The target is RNA pyrophosphohydrolase from Gammaproteobacteria. The site on it combines aromatic and charged helical surfaces with neighboring loops and a basic C-terminal tail, and the binder is a 72-residue, two-helix miniprotein. All structures and binding outcomes here are computed rather than measured.

Target sequence: MIDTDGYRPNVGIIICNNNAQVLWAKRFGQHSWQFPQGGIKEGETPEQAMYRELYEEVGLKPEHVKLLATSRHWLRYKLPKRLVRWDSPDPVCIGQKQRWFLLQLISDEQQIEFEACGNPEFDAWRWVTYWYPVRQVVSFKCEVYRCALKEFSAVAFSLMKKSSDKKRNKRPRRASFYKKR

Starting binder sequence: VFRFDLSDFDYDLNNLEDLESLYYYLSYIMFELMEESREGEGGMSEEEKRMIEELDRALEFLIPLMRRFRRR

Backbone model:
């Protein structure tokens, strides 16, 4: 399933709420946090893989979410050289290429279940502000996270503006905000 | 020491539209700061880290205020 350029096909999942916060999950038994993600199996479309991983890793079924957007292109990252298995079957995997999905959680948060399939990928979760993951994810995934979140930002933030579209954009003065002499 | 002060902004914290606008604006500023530090390639300065942390705290402060006007 590794492509001719050495990339393994994968999906990434950003789950948001109405406050432009995103679900941030802690890897089981580790100090590292990430978005849910997983490999695309032979015969699956990226969307099929996304819903399978959503259930396996987060315990959410399609009726618990609303699909808001998909990334237009594959987003690629390379593995650090120390993580590349040069003695693995040909071809060698040098990185992953990911299709990203923005989902809105429309069910109760109690539906989130990490042990739905008996081998949990995560052991904790919390809502974080929209851009927080770009600063916190392991460095070699940072650009992919930035690109996905950037592509989805307009849609994610639109969920906040239900009450009035006509009176948006009171702007504070930017100079007083950025710098003090 | 750099400090972020919400009172410097002309927003009514008892008005949902103002809360949403401020939240969006602060989120945009955080993104711009991250982009500027990335272009520098030297990483984020201690001053930039403090500013982003203060922005995060402000965003977290605004969420329960907005929630008063919304059902979860």
């Amino acid at each position: 399933m590794i492509d001719t350029d050495g990339y393994r096909p994968n999906v990434g999942i950003i789950i948001c709420n109405n406050n432009a916060q995103v679900l941030w999950a802690k890897r089981f038994g580790q100090h590292s946090w990430q978005f849910p993600q997983g490999g695309i199996k032979e015969g699956e479309t990226p969307e099929q893989a996304m819903y399978r991983e959503l259930y396996e890793e987060v315990g959410l079924k399609p009726e618990h979410v609303k699909l808001l957007a998909t990334s237009r292109h594959w987003l690629r990252y390379k593995l650090p050289k120390r993580l590349v298995r040069w003695d693995s079957p040909d071809p060698v995997c040098i990185g992953q290429k990911q299709r990203w999905f923005l989902l809105q959680l429309i069910s109760d948060e109690q539906q989130i279940e990490f042990e739905a399939c008996g081998n949990p990928e995560f052991d904790a979760w919390r809502w974080v502000t929209y851009w927080y993951p770009v600063r916190q994810v392991v460095s070699f995934k940072c650009e992919v996270y930035r690109c996905a979140l950037k592509e989805f930002s307009a849609v994610a933030f639109s969920l906040m503006k239900k009450s009035s579209d006509k009176k948006r954009n009171k702007r504070p003065r930017r100079a007083s905000f950025y710098k003090k002499r | 020491v750099f400090r972020f002060d919400l009172s410097d902004f002309d927003y009514d914290l008892n008005n949902l539209e103002d809360l949403e606008s401020l939240y969006y604006y602060l989120s945009y500023i955080m993104f711009e700061l991250m982009e500027e530090s990335r272009e520098g390639e030297g990483g984020m300065s201690e001053e930039e880290k403090r500013m982003i942390e203060e922005l995060d705290r402000a965003l977290e402060f605004l969420i329960p205020l907005m929630r008063r006007f919304r059902r979860r």

## Step 1: Position 26

Is the interaction with the target likely to be reinforced by p.Leu26Ala? No, it is likely undermined. Leu26, in the binder's first helix, only grazes target Phe177, yet the alanine variant cannot be placed reliably. Leucine's bulk may support the binder's own fold. The starting sequence remains the working design.

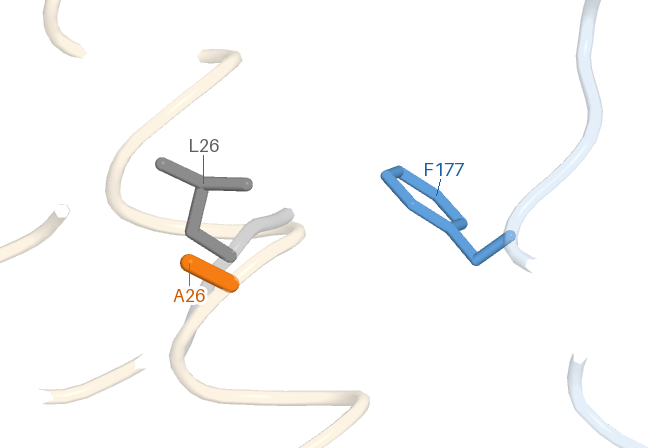
The p.Leu26Ala edit is shown by target Phe177, with the old side chain gray, the new one orange and the target blue. Throughout, dashed lines are the polar contacts of just the one model drawn; a bond that most other predictions lack is treated as absent in the text.

## Step 2: Positions 31 and 55

By your best estimate, does p.Phe31His + p.Leu55Tyr strengthen, weaken or preserve binding? It weakens it, by this prediction, and is dropped. Binder Phe31 rests against target Trp131 and Lys150, while binder Leu55 brushes target Phe177. No dependable pose emerges afterward. Histidine may be too polar or tyrosine too bulky.

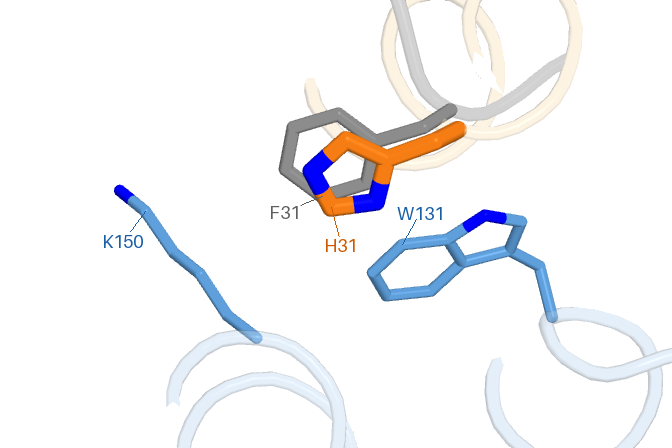
The p.Phe31His edit is overlaid on the earlier pose beside target Trp131 and Lys150.

## Step 3: Position 25

Does predicted binding rise after p.Tyr25Arg? No, it stays flat. Tyrosine lies against target Pro172 and Arg174, whereas arginine only skims Arg173 and Arg174. Binder Glu35 gains a possibly compensating salt bridge to target Lys150, while binder Met34 leaves target Arg135. The working design keeps Tyr25.

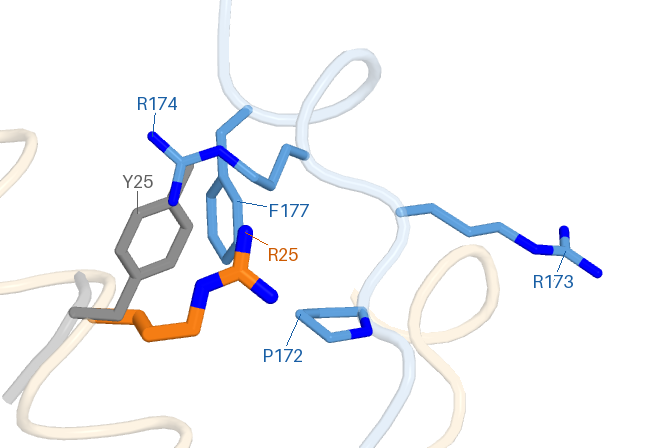
The p.Tyr25Arg edit appears with target Pro172, Arg173, Arg174 and Phe177.

## Step 4: Positions 20, 24 and 55

Consider p.Glu20Asn + p.Tyr24Asn + p.Leu55Gln. Does it raise, lower or preserve binding? It lowers predicted binding and is discarded. The original residues meet target Met160, Phe157 and, faintly, Phe177, respectively, and the variant has no reliable placement. Polar amides plausibly suit these hydrophobic partners poorly, though no single edit can be blamed.

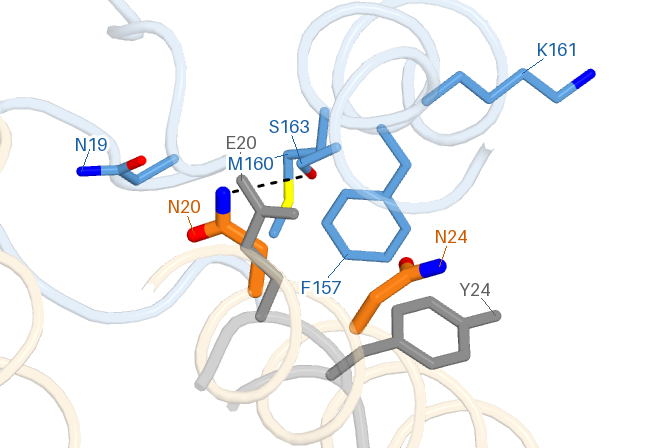
The p.Glu20Asn + p.Tyr24Asn edits appear near target Asn19, Phe157 and Met160.

## Step 5: Positions 11 and 27

Does the p.Tyr11Trp + p.Ser27Met variant enhance binding? No, it reduces modelled binding and is set aside. Binder Tyr11 contacts target Pro172 and hydrogen-bonds to the Lys170 backbone. Binder Ser27 touches target Phe157 and makes a backbone hydrogen bond to Trp131. Larger side chains may crowd these spots, but the new pose is too uncertain to tell.

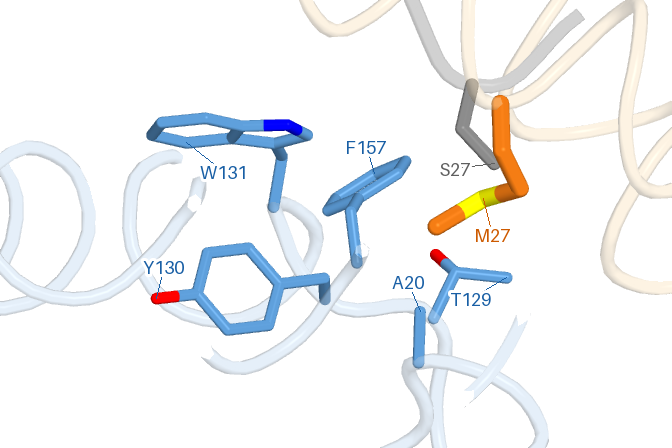
The p.Ser27Met edit is shown among target Thr129, Trp131 and Phe157.

## Step 6: Position 4

Is p.Phe4Tyr likely to reinforce the interaction? No, it is likely left as is. With the added hydroxyl, this loop residue loosens its contact with target Phe177, and binder Tyr25 loses target Pro172. These tail contacts seem to tolerate some slack. Phe4 stays.

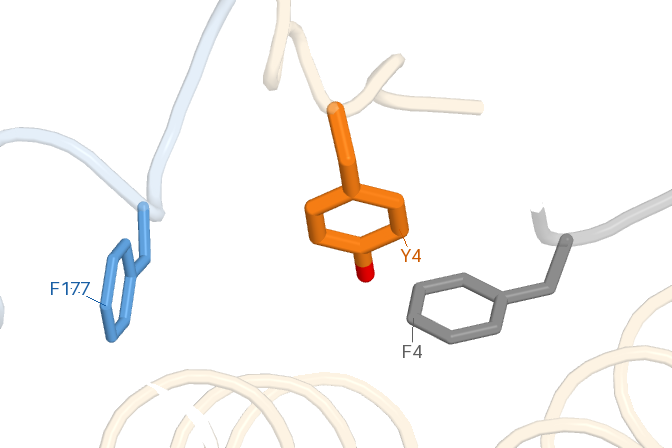
The p.Phe4Tyr edit appears by target Phe177, with the old binder overlaid on the new pose.

## Step 7: Positions 5, 24 and 56

Would you estimate that p.Asp5Arg + p.Tyr24Ile + p.Asp56Glu strengthens, weakens or preserves binding? It strengthens it greatly, by this prediction, and becomes the working design.

Binder position 24 trades target Phe157 for Met160, a good hydrophobic match for isoleucine. In the second helix, Glu56 keeps aspartate's hydrogen bond to target Thr129 and salt bridge to Arg135, and its longer chain adds packing against Thr129. Loop position 5, previously without a steady partner, now puts a like charge near target Lys180. Binder Arg70 loses its hydrogen bond to the target's Met160 backbone. This step cannot apportion the credit.

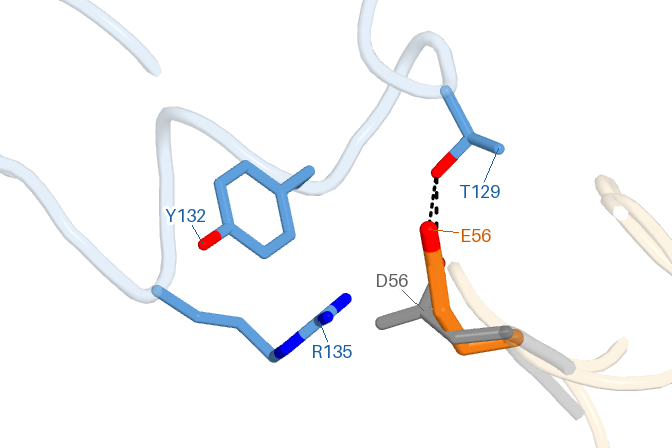
The p.Asp56Glu edit is shown with target Thr129, Tyr132 and Arg135.

## Step 8: Position 20

Does binding rise after p.Glu20Ile? Yes, it is predicted to rise, and the edit is kept. Both side chains contact target Met160, but nonpolar isoleucine probably suits methionine better than a carboxylate does. The pose shifts: binder Arg70 gains packing against target Asn18 and hydrogen bonds to Ser163 and the Met160 backbone, while some packing against target Pro172 and Phe177 disappears.

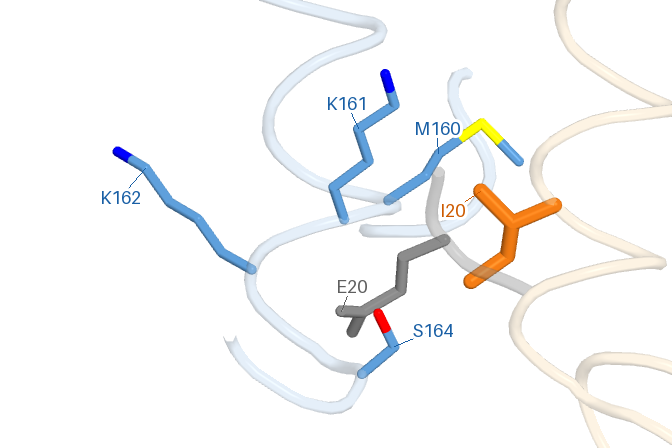
The p.Glu20Ile edit appears beside target Met160, Lys161, Lys162 and Ser164.

## Step 9: Positions 30 and 38

Consider p.Met30Arg + p.Arg38Lys. Does it raise, lower or preserve binding? It sharply lowers computed binding and is rejected. Binder Met30 lies against target Trp131, and binder Arg38 against target Arg146 despite their like charges. The variant finds no trustworthy pose. A new positive charge at position 30 might repel target Arg135, or lysine might lack arginine's reach at 38.

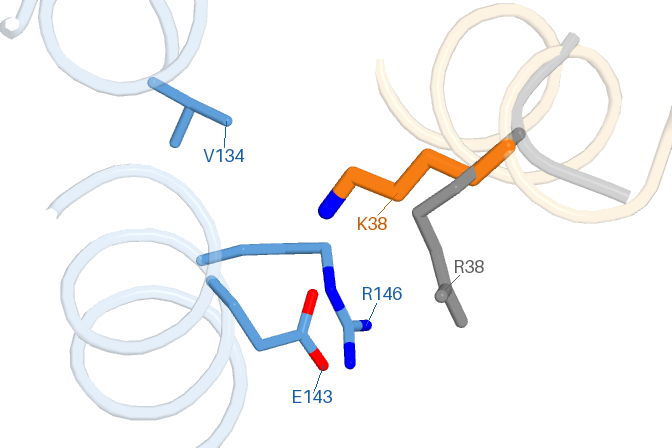
The p.Arg38Lys edit is overlaid on the earlier pose near target Val134, Glu143 and Arg146.

## Step 10: Positions 2 and 32

Does the p.Phe2Tyr + p.Glu32Leu variant enhance binding? No, predicted binding is essentially unaltered, and neither edit is kept. Binder position 2 goes from grazing target Arg181 to lying against Phe177, Tyr178 and Lys179. Position 32, previously unengaged, also reaches target Tyr178. Extra contact with a probably flexible tail may be worth little.

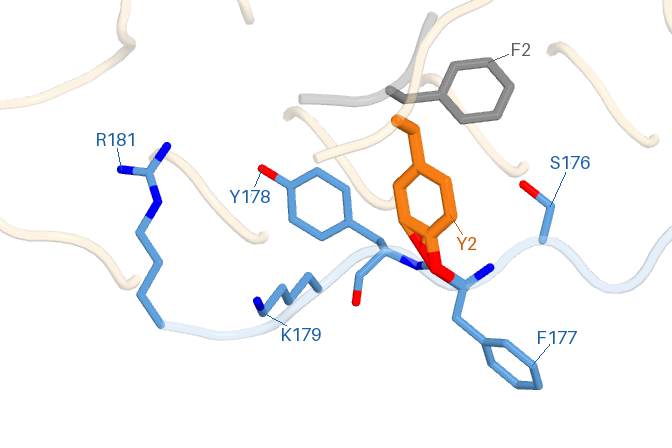
The p.Phe2Tyr edit is shown with target Phe177, Tyr178, Lys179 and Arg181.

## Step 11: Positions 30 and 51

Is the interaction likely to be reinforced by p.Met30Gln + p.Met51Arg? Yes, it is likely reinforced, and both edits join the working design. Where binder Met30 packed against target Trp131, glutamine only brushes Trp131 and Arg135. Position 51, in the second helix, has no steady partner before or after. The contacts do not explain the gain.

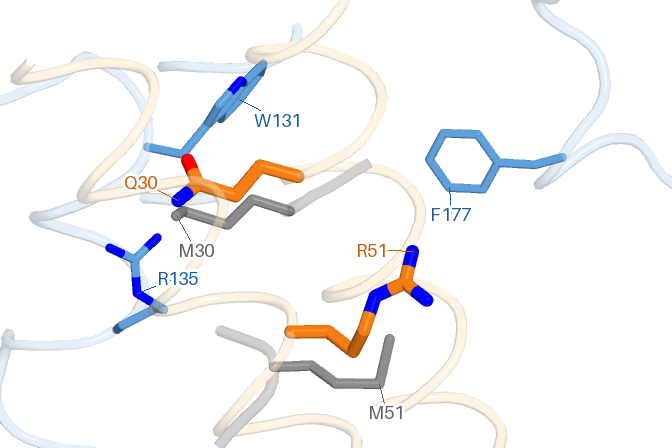
The p.Met30Gln + p.Met51Arg edits appear with target Trp131, Arg135 and Phe177.

## Step 12: Position 24

What is your estimate: does p.Ile24Tyr strengthen, weaken or preserve binding? It weakens it, by this prediction, so Ile24 stays. Isoleucine spans target Phe157 and Met160, while tyrosine reaches only Phe157. The shifted pose adds hydrogen bonds from binder Tyr23 and Ser27 to the target's Asn19 backbone and Trp131, respectively, apparently without compensating. This reversal suggests that Ile24 contributes to the gain in step 7.

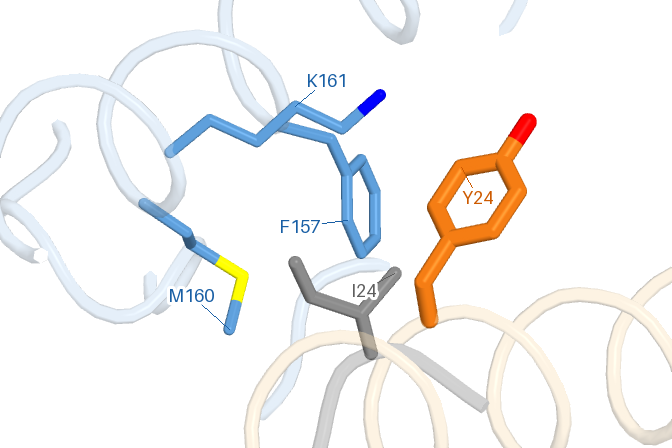
The p.Ile24Tyr edit is shown by target Phe157, Met160 and Lys161.

## Step 13: Positions 6, 7 and 53

Does computed binding rise after p.Leu6Val + p.Ser7Gly + p.Glu53Asp? No, it stays level, and the working design is unchanged. Neither loop position engages the target before or after, and position 53 gains only a glancing contact with target Arg135, which may explain the indifference. The pose shifts, and binder Ile24 loses target Phe157.

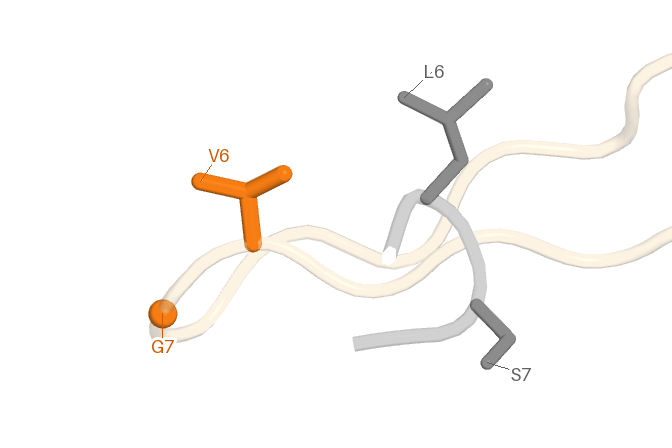
The p.Leu6Val + p.Ser7Gly edits appear with the old binder overlaid on the new pose and no target residue nearby.

## Step 14: Position 51

Consider p.Arg51His. Does it raise, lower or preserve binding? It preserves modelled binding. Although the pose moves, neither side chain steadily contacts the target, so a full positive charge seems unnecessary here. The working design retains Arg51.

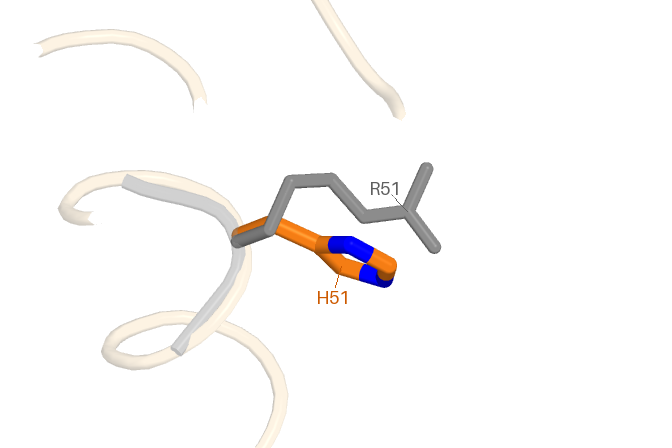
The p.Arg51His edit is shown with the old binder overlaid on the new pose and no target residue in range.

## Step 15: Positions 46, 55 and 66

Does the p.Glu46Arg + p.Leu55Ile + p.Met66Tyr variant enhance binding? No, expected binding is about the same, and these second-helix edits are not adopted. Position 46 remains unengaged, while binder Ile55 and Ile29 gain target Phe177 and Tyr178, respectively. Tyr66 keeps methionine's contact with target Met160, adding Asn19 and a hydrogen bond to the Asn18 backbone. However, binder Arg70 loses its hydrogen bonds to both asparagines, and binder Ile24 loses Met160. Gains and losses plausibly cancel.

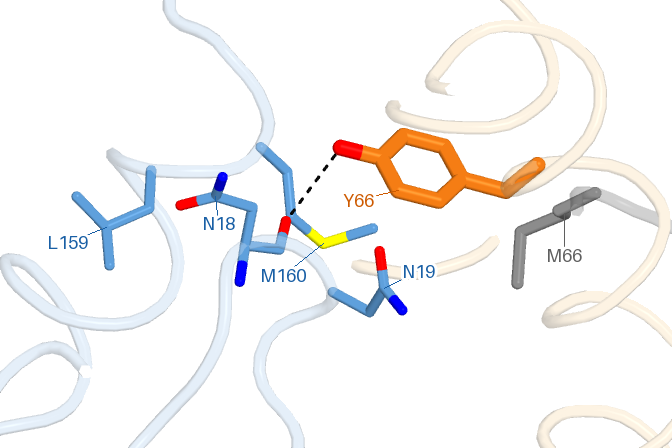
The p.Met66Tyr edit appears among target Asn18, Asn19, Leu159 and Met160.

## Step 16: Position 17

Is p.Glu17Arg likely to reinforce the interaction? No, it likely leaves it as is, and Glu17 stays. This first-helix glutamate skims target Arg168 and Lys170, whereas arginine forms a salt bridge with target Asp165. Binder Ile24 meanwhile loses target Phe157, perhaps offsetting any benefit.

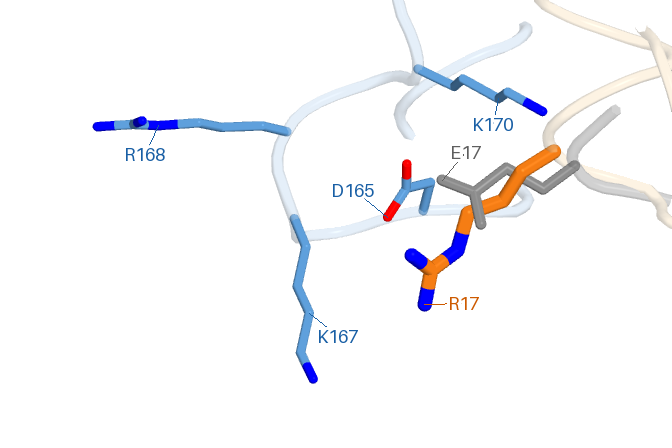
The p.Glu17Arg edit is shown with target Asp165, Lys167, Arg168 and Lys170.

## What the predictions favor

The best design comes from step 11 and carries p.Asp5Arg + p.Glu20Ile + p.Tyr24Ile + p.Met30Gln + p.Met51Arg + p.Asp56Glu. Its predicted binding is far better than the starting binder's, and its interface is confidently modelled.

Final binder sequence: VFRFRLSDFDYDLNNLEDLISLYIYLSYIQFELMEESREGEGGMSEEEKRRIEELERALEFLIPLMRRFRRR

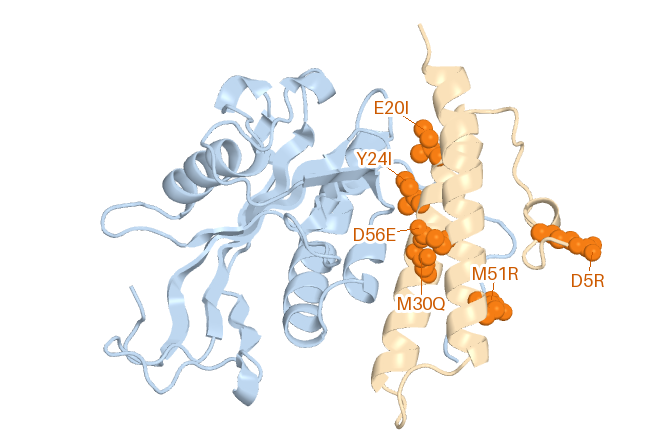
The whole complex shows the target in pale blue, the binder in pale orange and the changed side chains as orange spheres.

The predictions favor hydrophobic cover over target Phe157 and Met160, supplied by binder Ile20, Tyr23, Ile24 and Met66. Single edits support both isoleucines. Binder Tyr28, Phe31 and Met34 provide aromatic and nonpolar packing against target Trp131, beside a small Ser27.

Polar contacts surround this core. Binder Glu35 pairs with target Arg146, Arg38 with target Glu143, and Glu56 with target Arg135 and Thr129, while binder Arg70 hydrogen-bonds to target Asn18, Asn19 and Met160. Position 30 accommodates neutral glutamine.

The predictions disfavor alanine at binder position 26 and tyrosine at 24. Grouped edits suggest, less firmly, avoiding asparagine at 20 and 24, histidine at 31, extra bulk at 11 and 27, and arginine at 30 with lysine at 38. Added contacts with the target's tail bring no clear predicted gain.